Side-chain changes in a minibinder against an acyl carrier protein

The starting design is an 89-residue minibinder that lays its first and fourth helices against an acyl carrier protein from Acidobacteriota. Every structure here is computed, and every effect on binding is a judgment of a modelled interface, not a measurement.

Target sequence: MTEIYPGAEDVDVQTIQAKIKQAISQVTGIKPEAIPDSASYAEDLGLDSLSILEITVSVESQFKFQATDEELAAIRTVEDTVNLVKKRLCVEVA

Starting design: QSRLERIKNRILNLPGIESEELKDAIDNMKDIVEGYVDEEDMDELKDKLTEIVEDYLEEIEDDGDEDAAEEAEALLFKIARIFLRALQQ

A model of the two together, with the target as the first chain:
Amino acid sequence: MTEIYPGAEDVDVQTIQAKIKQAISQVTGIKPEAIPDSASYAEDLGLDSLSILEITVSVESQFKFQATDEELAAIRTVEDTVNLVKKRLCVEVA
Amino acid sequence: QSRLERIKNRILNLPGIESEELKDAIDNMKDIVEGYVDEEDMDELKDKLTEIVEDYLEEIEDDGDEDAAEEAEALLFKIARIFLRALQQ
């Protein structure tokens, strides 16, 4: 089955997700296509706290927002990162 | 209060960031990046950050644990990269 997403939310999510996977790839060397959509940074990708910080700083810069300390403390997965970006872009909430 | 100050503080609170000399190097990196103006060459900024790494490595090479020096070098270049990524807003 092809991954066809007729709803508008799918296009925006896929774009955000692809950019986040590229940021992860630039930090870690893991190819974007090898990064599962819901991967845990620590458990699935084996990243330490400094690498996770580097990823979040890269994402903040790319999407031009500044996460709070509470938001950053809650980031554990690729999916968490996508959701944070969605929240800050206000793209799909309303 | 600044974004770079917040990033520095997050780094300083990570495990493995223990020595006052290492903390001073990290603070110097934050200050150099914070003082950067967009009209300057990014290569000069990277050179200044490299100098901080080299100065720290010279400081710890007395009774050099060569493995510790290699680990510190990798750590400090990663930290420099984090501050550089923070400039890209």

The binder's Ile7, Arg10, Leu14, Ile79 and Ile82 cover a hydrophobic patch formed by target Leu50, Leu53, Val57 and Leu72. Around it, binder Arg3 pairs with target Glu60, Lys78 with target Asp48, and both Arg81 and Arg85 with target Glu54. All changes are to the binder, and each mutant is built on and compared with the reference, the best design so far.

The first mutant has tyrosine in place of Arg3, a loop residue that also hydrogen-bonds to target Ser61 and the Val57 backbone and rests on Gln66. Predicted affinity rises, and this becomes the reference. The tyrosine hydrogen-bonds to Glu60 and lies against Glu60 and Gln66, suggesting that a ring suits this surface better than a flexible cation.

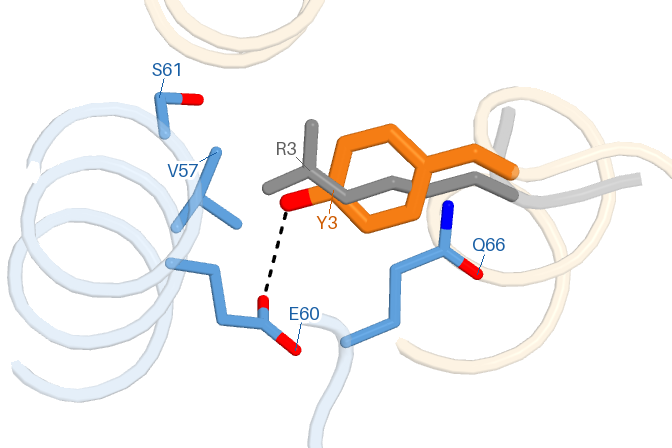
Tyrosine (orange) in place of Arg3 (gray), with target Val57, Glu60, Ser61 and Gln66 (blue). In every panel, a dashed line is a polar contact in that particular model; the text counts only contacts that most of the models share.

Next come glutamine in place of Tyr3 and lysine in place of Arg6, which reaches from the first helix to target Asp69 and the Ala67 backbone. This mutant is predicted to be a far weaker binder. The Glu60 contacts and the Asp69 salt bridge both disappear, and either loss could contribute.

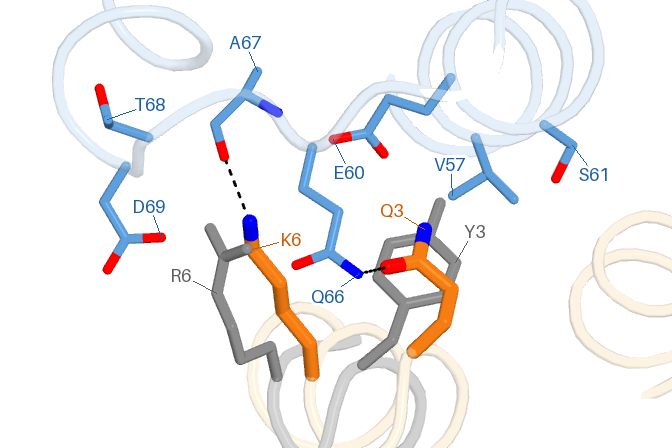
Glutamine in place of Tyr3 and lysine in place of Arg6, near target Glu60, Gln66, Ala67 and Asp69.

On the fourth helix, glutamine goes in place of Lys78, which touches target Asp48, Leu50 and Ser51. The result is a predicted gain in affinity, and the change is kept. Glutamine gives up the Asp48 salt bridge but holds the other contacts and adds a hydrogen bond to target Glu54. Its amide probably fits well between Ser51 and Glu54.

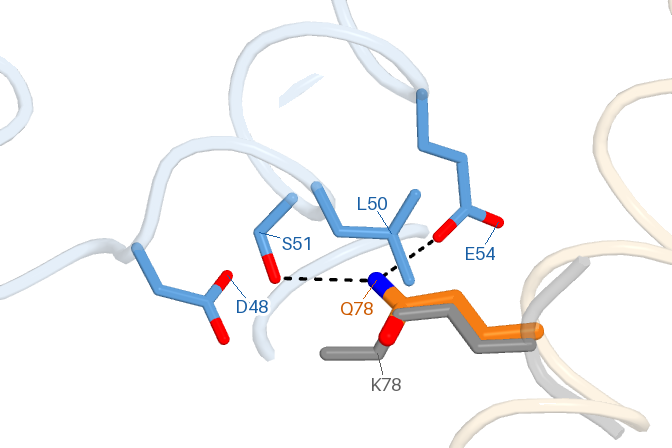
Glutamine in place of Lys78, with target Asp48, Leu50, Ser51 and Glu54.

Glutamine in place of Tyr3 is now tried alone, where the ring meets target Glu60 and Gln66. The complex is expected to be less stable. Glutamine keeps only the Gln66 contact, which supports a role for the ring's hold on Glu60.

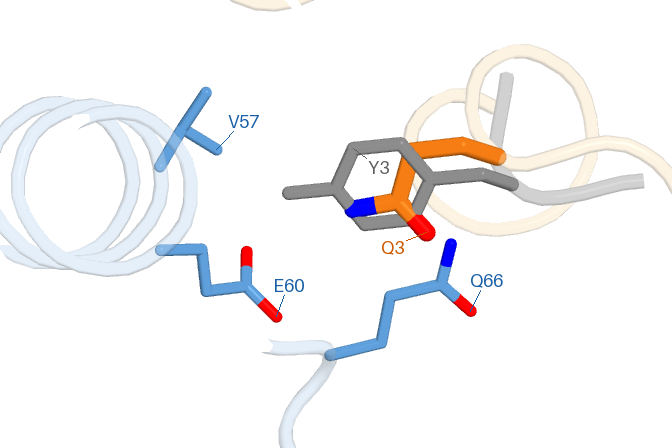
Glutamine in place of Tyr3, with target Val57, Glu60 and Gln66.

Another mutant has leucine in place of Ile82, which sits on target Leu50, Glu54 and Val57, and serine in place of the terminal Gln89, which bonds to the target backbone at Ser61 and Phe65. Predicted binding drops sharply. Leucine shifts from Leu50 to target Leu53, and serine only grazes the surface. Altered packing, shorter reach or both may be responsible.

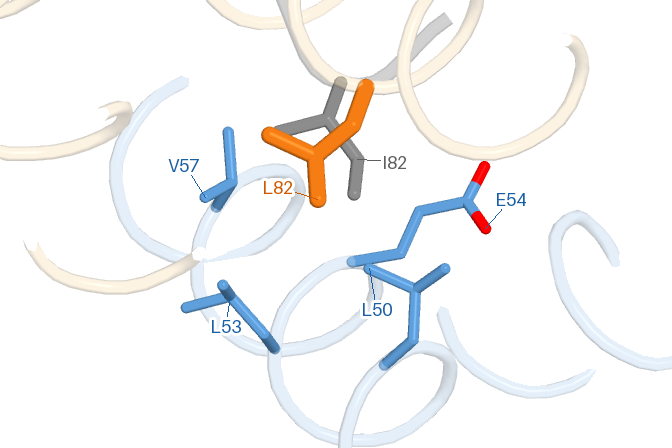
Leucine in place of Ile82, with target Leu50, Leu53, Glu54 and Val57.

Alanine in place of Arg81, a partner of target Glu54, comes with methionine in place of Ala86, which hardly reaches target Val57. With these introduced, computed affinity falls steeply. Methionine settles on Val57, but the Arg81 salt bridge and hydrogen bonds near the binder's end vanish. The missing charge and added bulk are both plausible causes.

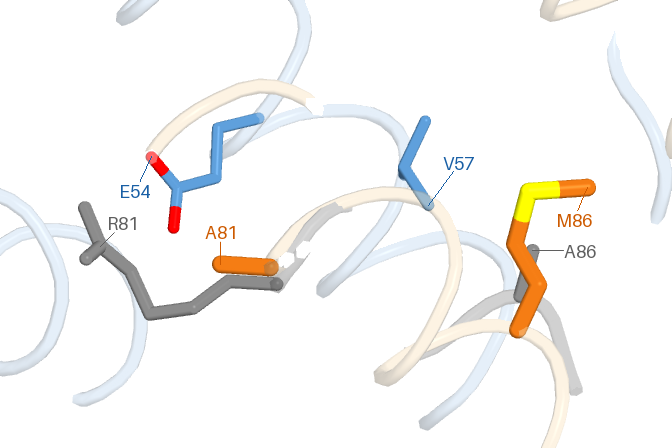
Alanine in place of Arg81 and methionine in place of Ala86, with target Glu54 and Val57.

Lysine in place of Arg6 is then tried alone, at the contact with target Ala67 and Asp69. It is predicted to be about as effective a binder, and the reference stands. Lysine bonds to target Gln66 while binder Arg10 takes over the Ala67 backbone, perhaps offsetting the lost Asp69 salt bridge.

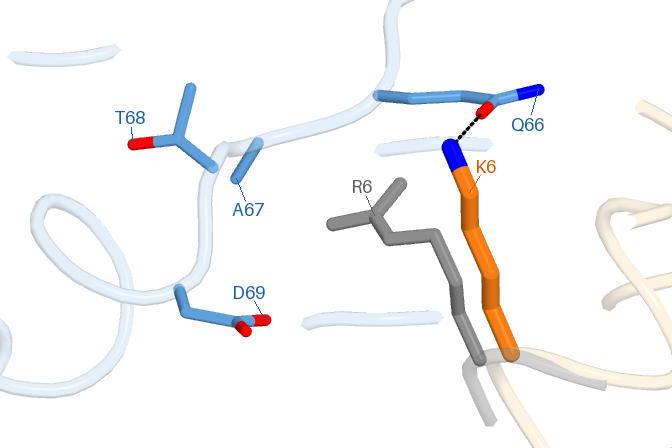
Lysine in place of Arg6, with target Gln66, Ala67, Thr68 and Asp69.

Serine goes in place of Leu14, a loop residue resting on target Ser49 and Leu50. The prediction is near parity, and the change is not kept. Serine still touches Leu50, and binder Ile11 joins it as Leu75, Ile79 and Ile82 lose that contact. The packing here seems able to rearrange.

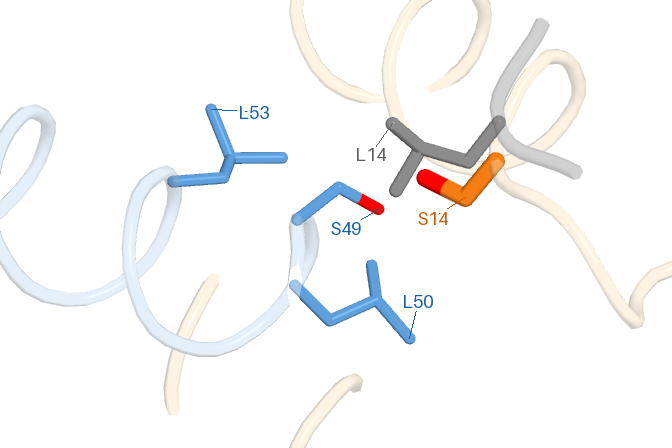
Serine in place of Leu14, with target Ser49, Leu50 and Leu53.

Glutamine goes in place of Arg85, which contacts target Glu54, Ser58 and Ser61. The modelled complex is about as stable as before, so the reference stays. Glutamine retains Ser58 and the backbone hydrogen bond to Ser61, implying that this second salt bridge to Glu54 is dispensable.

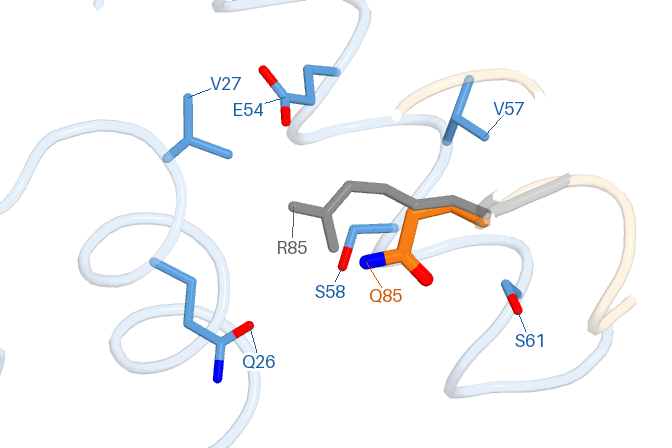
Glutamine in place of Arg85, near target Glu54, Val57, Ser58 and Ser61.

The next mutant has phenylalanine in place of Gln78, which rests on target Leu50 and bonds to Ser51 and Glu54. Predicted binding drops greatly. The ring meets Leu50 and Glu54 but makes neither hydrogen bond, and binder Ile82 leaves target Val57. Lost polarity and extra bulk probably both matter.

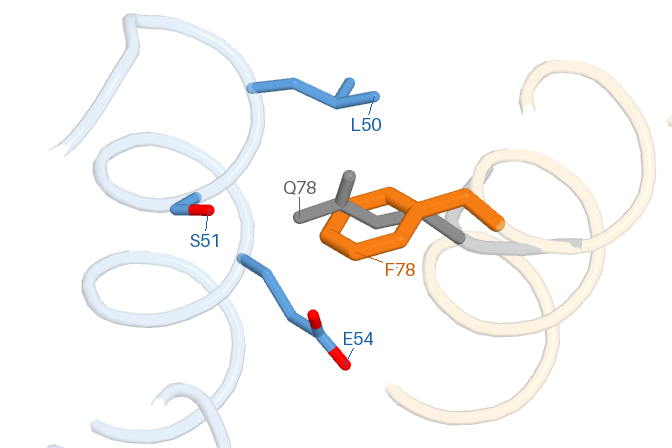
Phenylalanine in place of Gln78, with target Leu50, Ser51 and Glu54.

Methionine in place of Gln78 brings a side chain of similar size to the same three target residues. With it introduced, predicted affinity falls far. Methionine lies against Leu50 and Ser51 without the hydrogen bonds, so filling the space is apparently not enough.

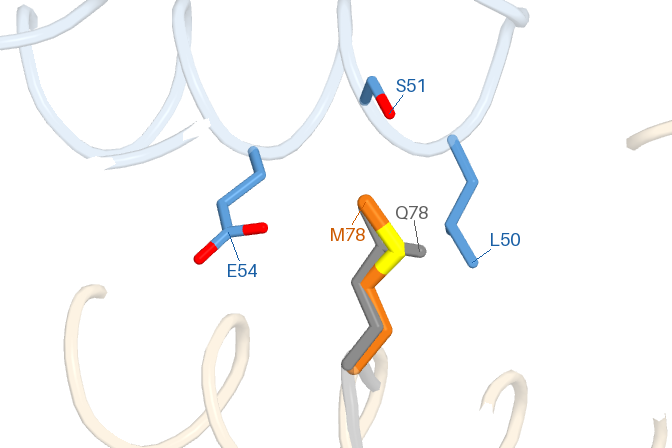
Methionine in place of Gln78, with target Leu50, Ser51 and Glu54.

Tryptophan goes in place of Ile82, over target Leu50, Glu54 and Val57. This mutant is a weaker binder in the prediction. The indole keeps those contacts and adds target Leu53, but binder Tyr3 loses target Glu60 and Gln66. Bulk at the centre may tilt that edge away.

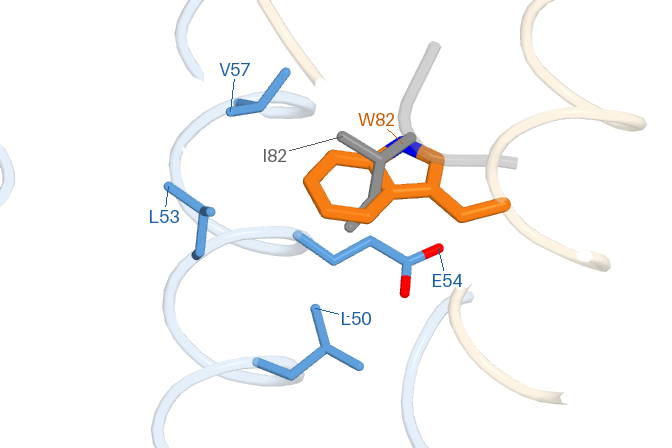
Tryptophan in place of Ile82, with target Leu50, Leu53, Glu54 and Val57.

Tryptophan in place of Ile11, which touches target Leu53 from the first helix, is paired with asparagine in place of Arg85, beside target Glu54, Ser58 and Ser61. A large predicted loss follows. No reliable bound arrangement emerges, so contacts cannot explain it. Crowding at position 11 is plausible, but neither change is isolated.

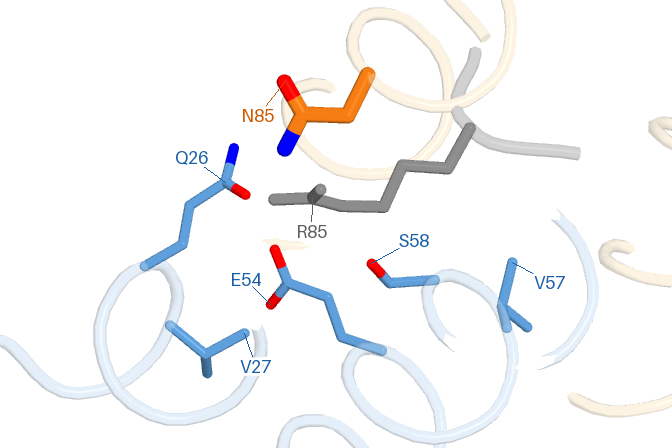
Asparagine in place of Arg85, near target Glu54, Val57 and Ser58.

Glutamate in place of that same Arg85 comes with asparagine in place of Gln89, which touches target Ser61, Phe65 and Gln66. The complex is expected to be more stable, and both changes enter the reference. Glutamate leaves Glu54 and lies along target Val57, Ser58 and Ser61, while asparagine rests on Ser61 and keeps the Phe65 backbone bond. The helix end may seat better, though neither change can be credited alone.

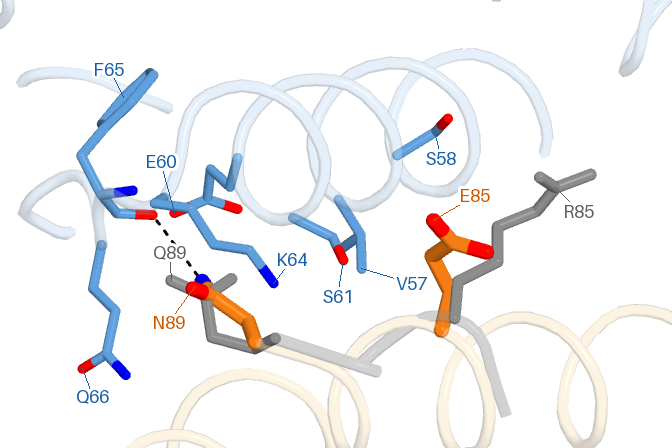
Glutamate in place of Arg85 and asparagine in place of Gln89, near target Val57, Ser58, Ser61 and Phe65.

Lysine returns in place of Gln78, the partner of target Ser51 and Glu54, along with arginine in place of Glu85, over target Val57, Ser58 and Ser61. Computed binding drops. Arginine regains its Glu54 salt bridge, which apparently does not make up for position 78 losing Glu54 and position 85 losing Val57.

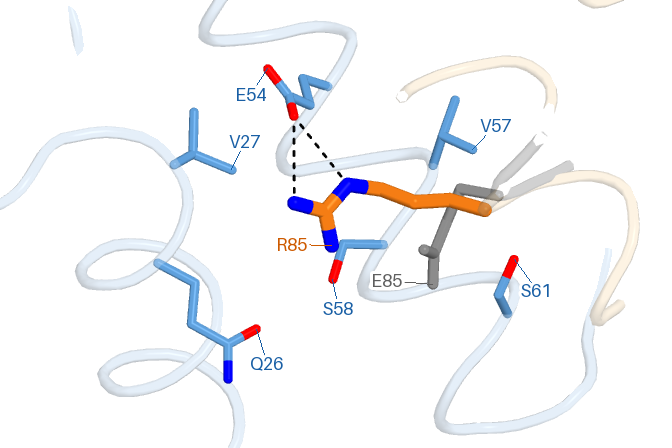
Arginine in place of Glu85, near target Glu54, Val57, Ser58 and Ser61.

Arginine in place of Tyr3, beside target Glu60 and Gln66, is combined with tryptophan in place of Arg81, paired with target Glu54. Predicted affinity falls sharply. Arg3 recovers its original contacts, tryptophan meets Glu54 with a hydrogen bond instead of a salt bridge, and binder Arg6 loses target Asp69. Both changes may contribute.

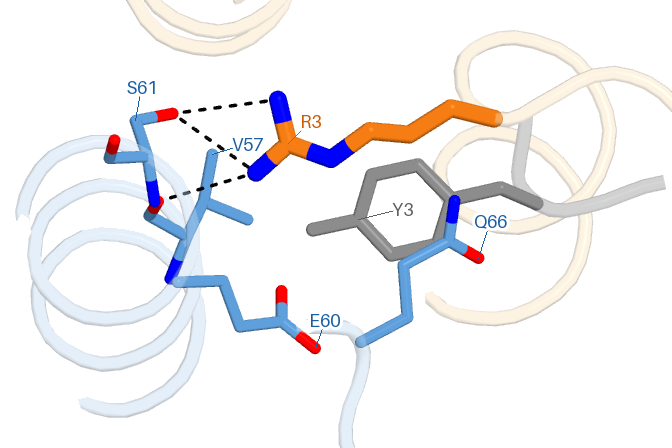
Arginine in place of Tyr3, with target Val57, Glu60, Ser61 and Gln66.

Isoleucine goes in place of Arg10, which stretches from the first helix across target Leu53 and Leu72. The mutant is predicted to be a much weaker binder. It cannot be placed reliably on the target, so the cause is uncertain, though a short, branched side chain may fail to span both leucines.

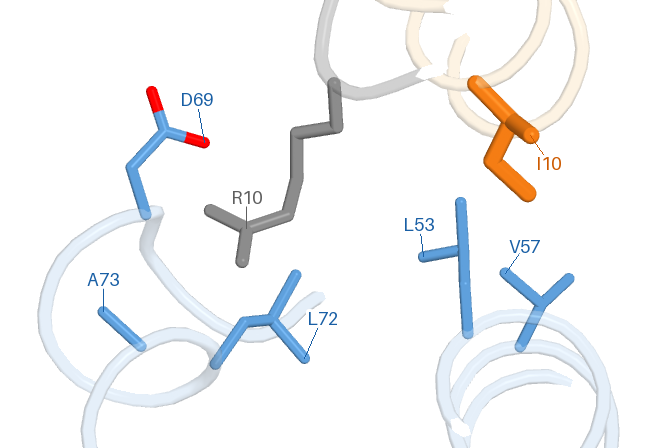
Isoleucine in place of Arg10, laid onto the reference pose near target Leu53, Asp69 and Leu72.

Arginine in place of Tyr3, at target Glu60 and Gln66, is paired with lysine in place of Gln78, at target Leu50, Ser51 and Glu54. The predicted loss of affinity is large. Salt bridges to target Glu60 and Asp48 return, but as the earlier single changes suggest, they seem worth less than the ring's packing and the amide's hydrogen bonds.

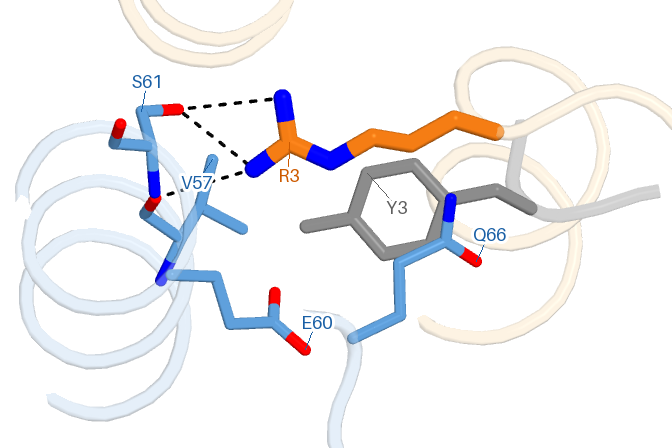
Arginine in place of Tyr3, beside target Val57, Glu60, Ser61 and Gln66.

The best design carries Tyr3, Gln78, Glu85 and Asn89. Its interface is modelled with confidence, and it is predicted to bind far better than the start.

Final design: QSYLERIKNRILNLPGIESEELKDAIDNMKDIVEGYVDEEDMDELKDKLTEIVEDYLEEIEDDGDEDAAEEAEALLFQIARIFLEALQN

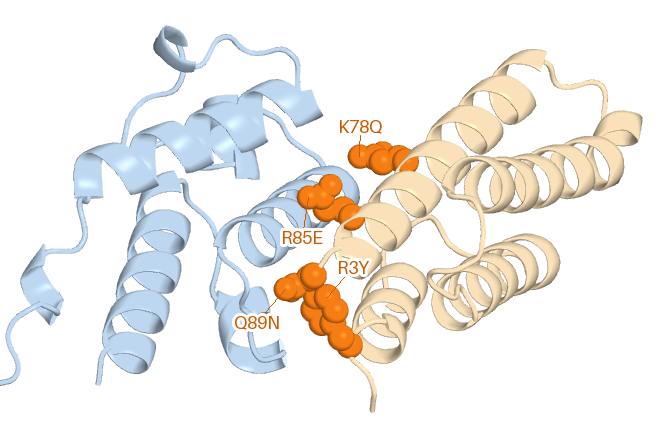
The final complex, with the target pale blue, the binder pale orange and the changed side chains as orange spheres.

The predictions favor a binder that covers target Leu50, Leu53 and Val57 with medium-sized aliphatic side chains at positions 7, 11, 79 and 82, isoleucine in particular at 82, and spans target Leu53 and Leu72 with the long Arg10. Around that core they favor tyrosine at 3 against target Glu60 and Gln66, glutamine at 78 bonded to target Ser51 and Glu54, and Glu85 together with Asn89 near target Ser61. Arg81 is probably worth keeping, although it is never changed alone. Binder positions 6 and 14 each tolerate the one substitute tried.

The predictions disfavor hydrophobic side chains at 78, tryptophan at 82 and possibly 11, and isoleucine at 10. Although this face of the target is acidic, they also prefer well-fitting neutral side chains at 3 and 78 to the cations that form salt bridges there.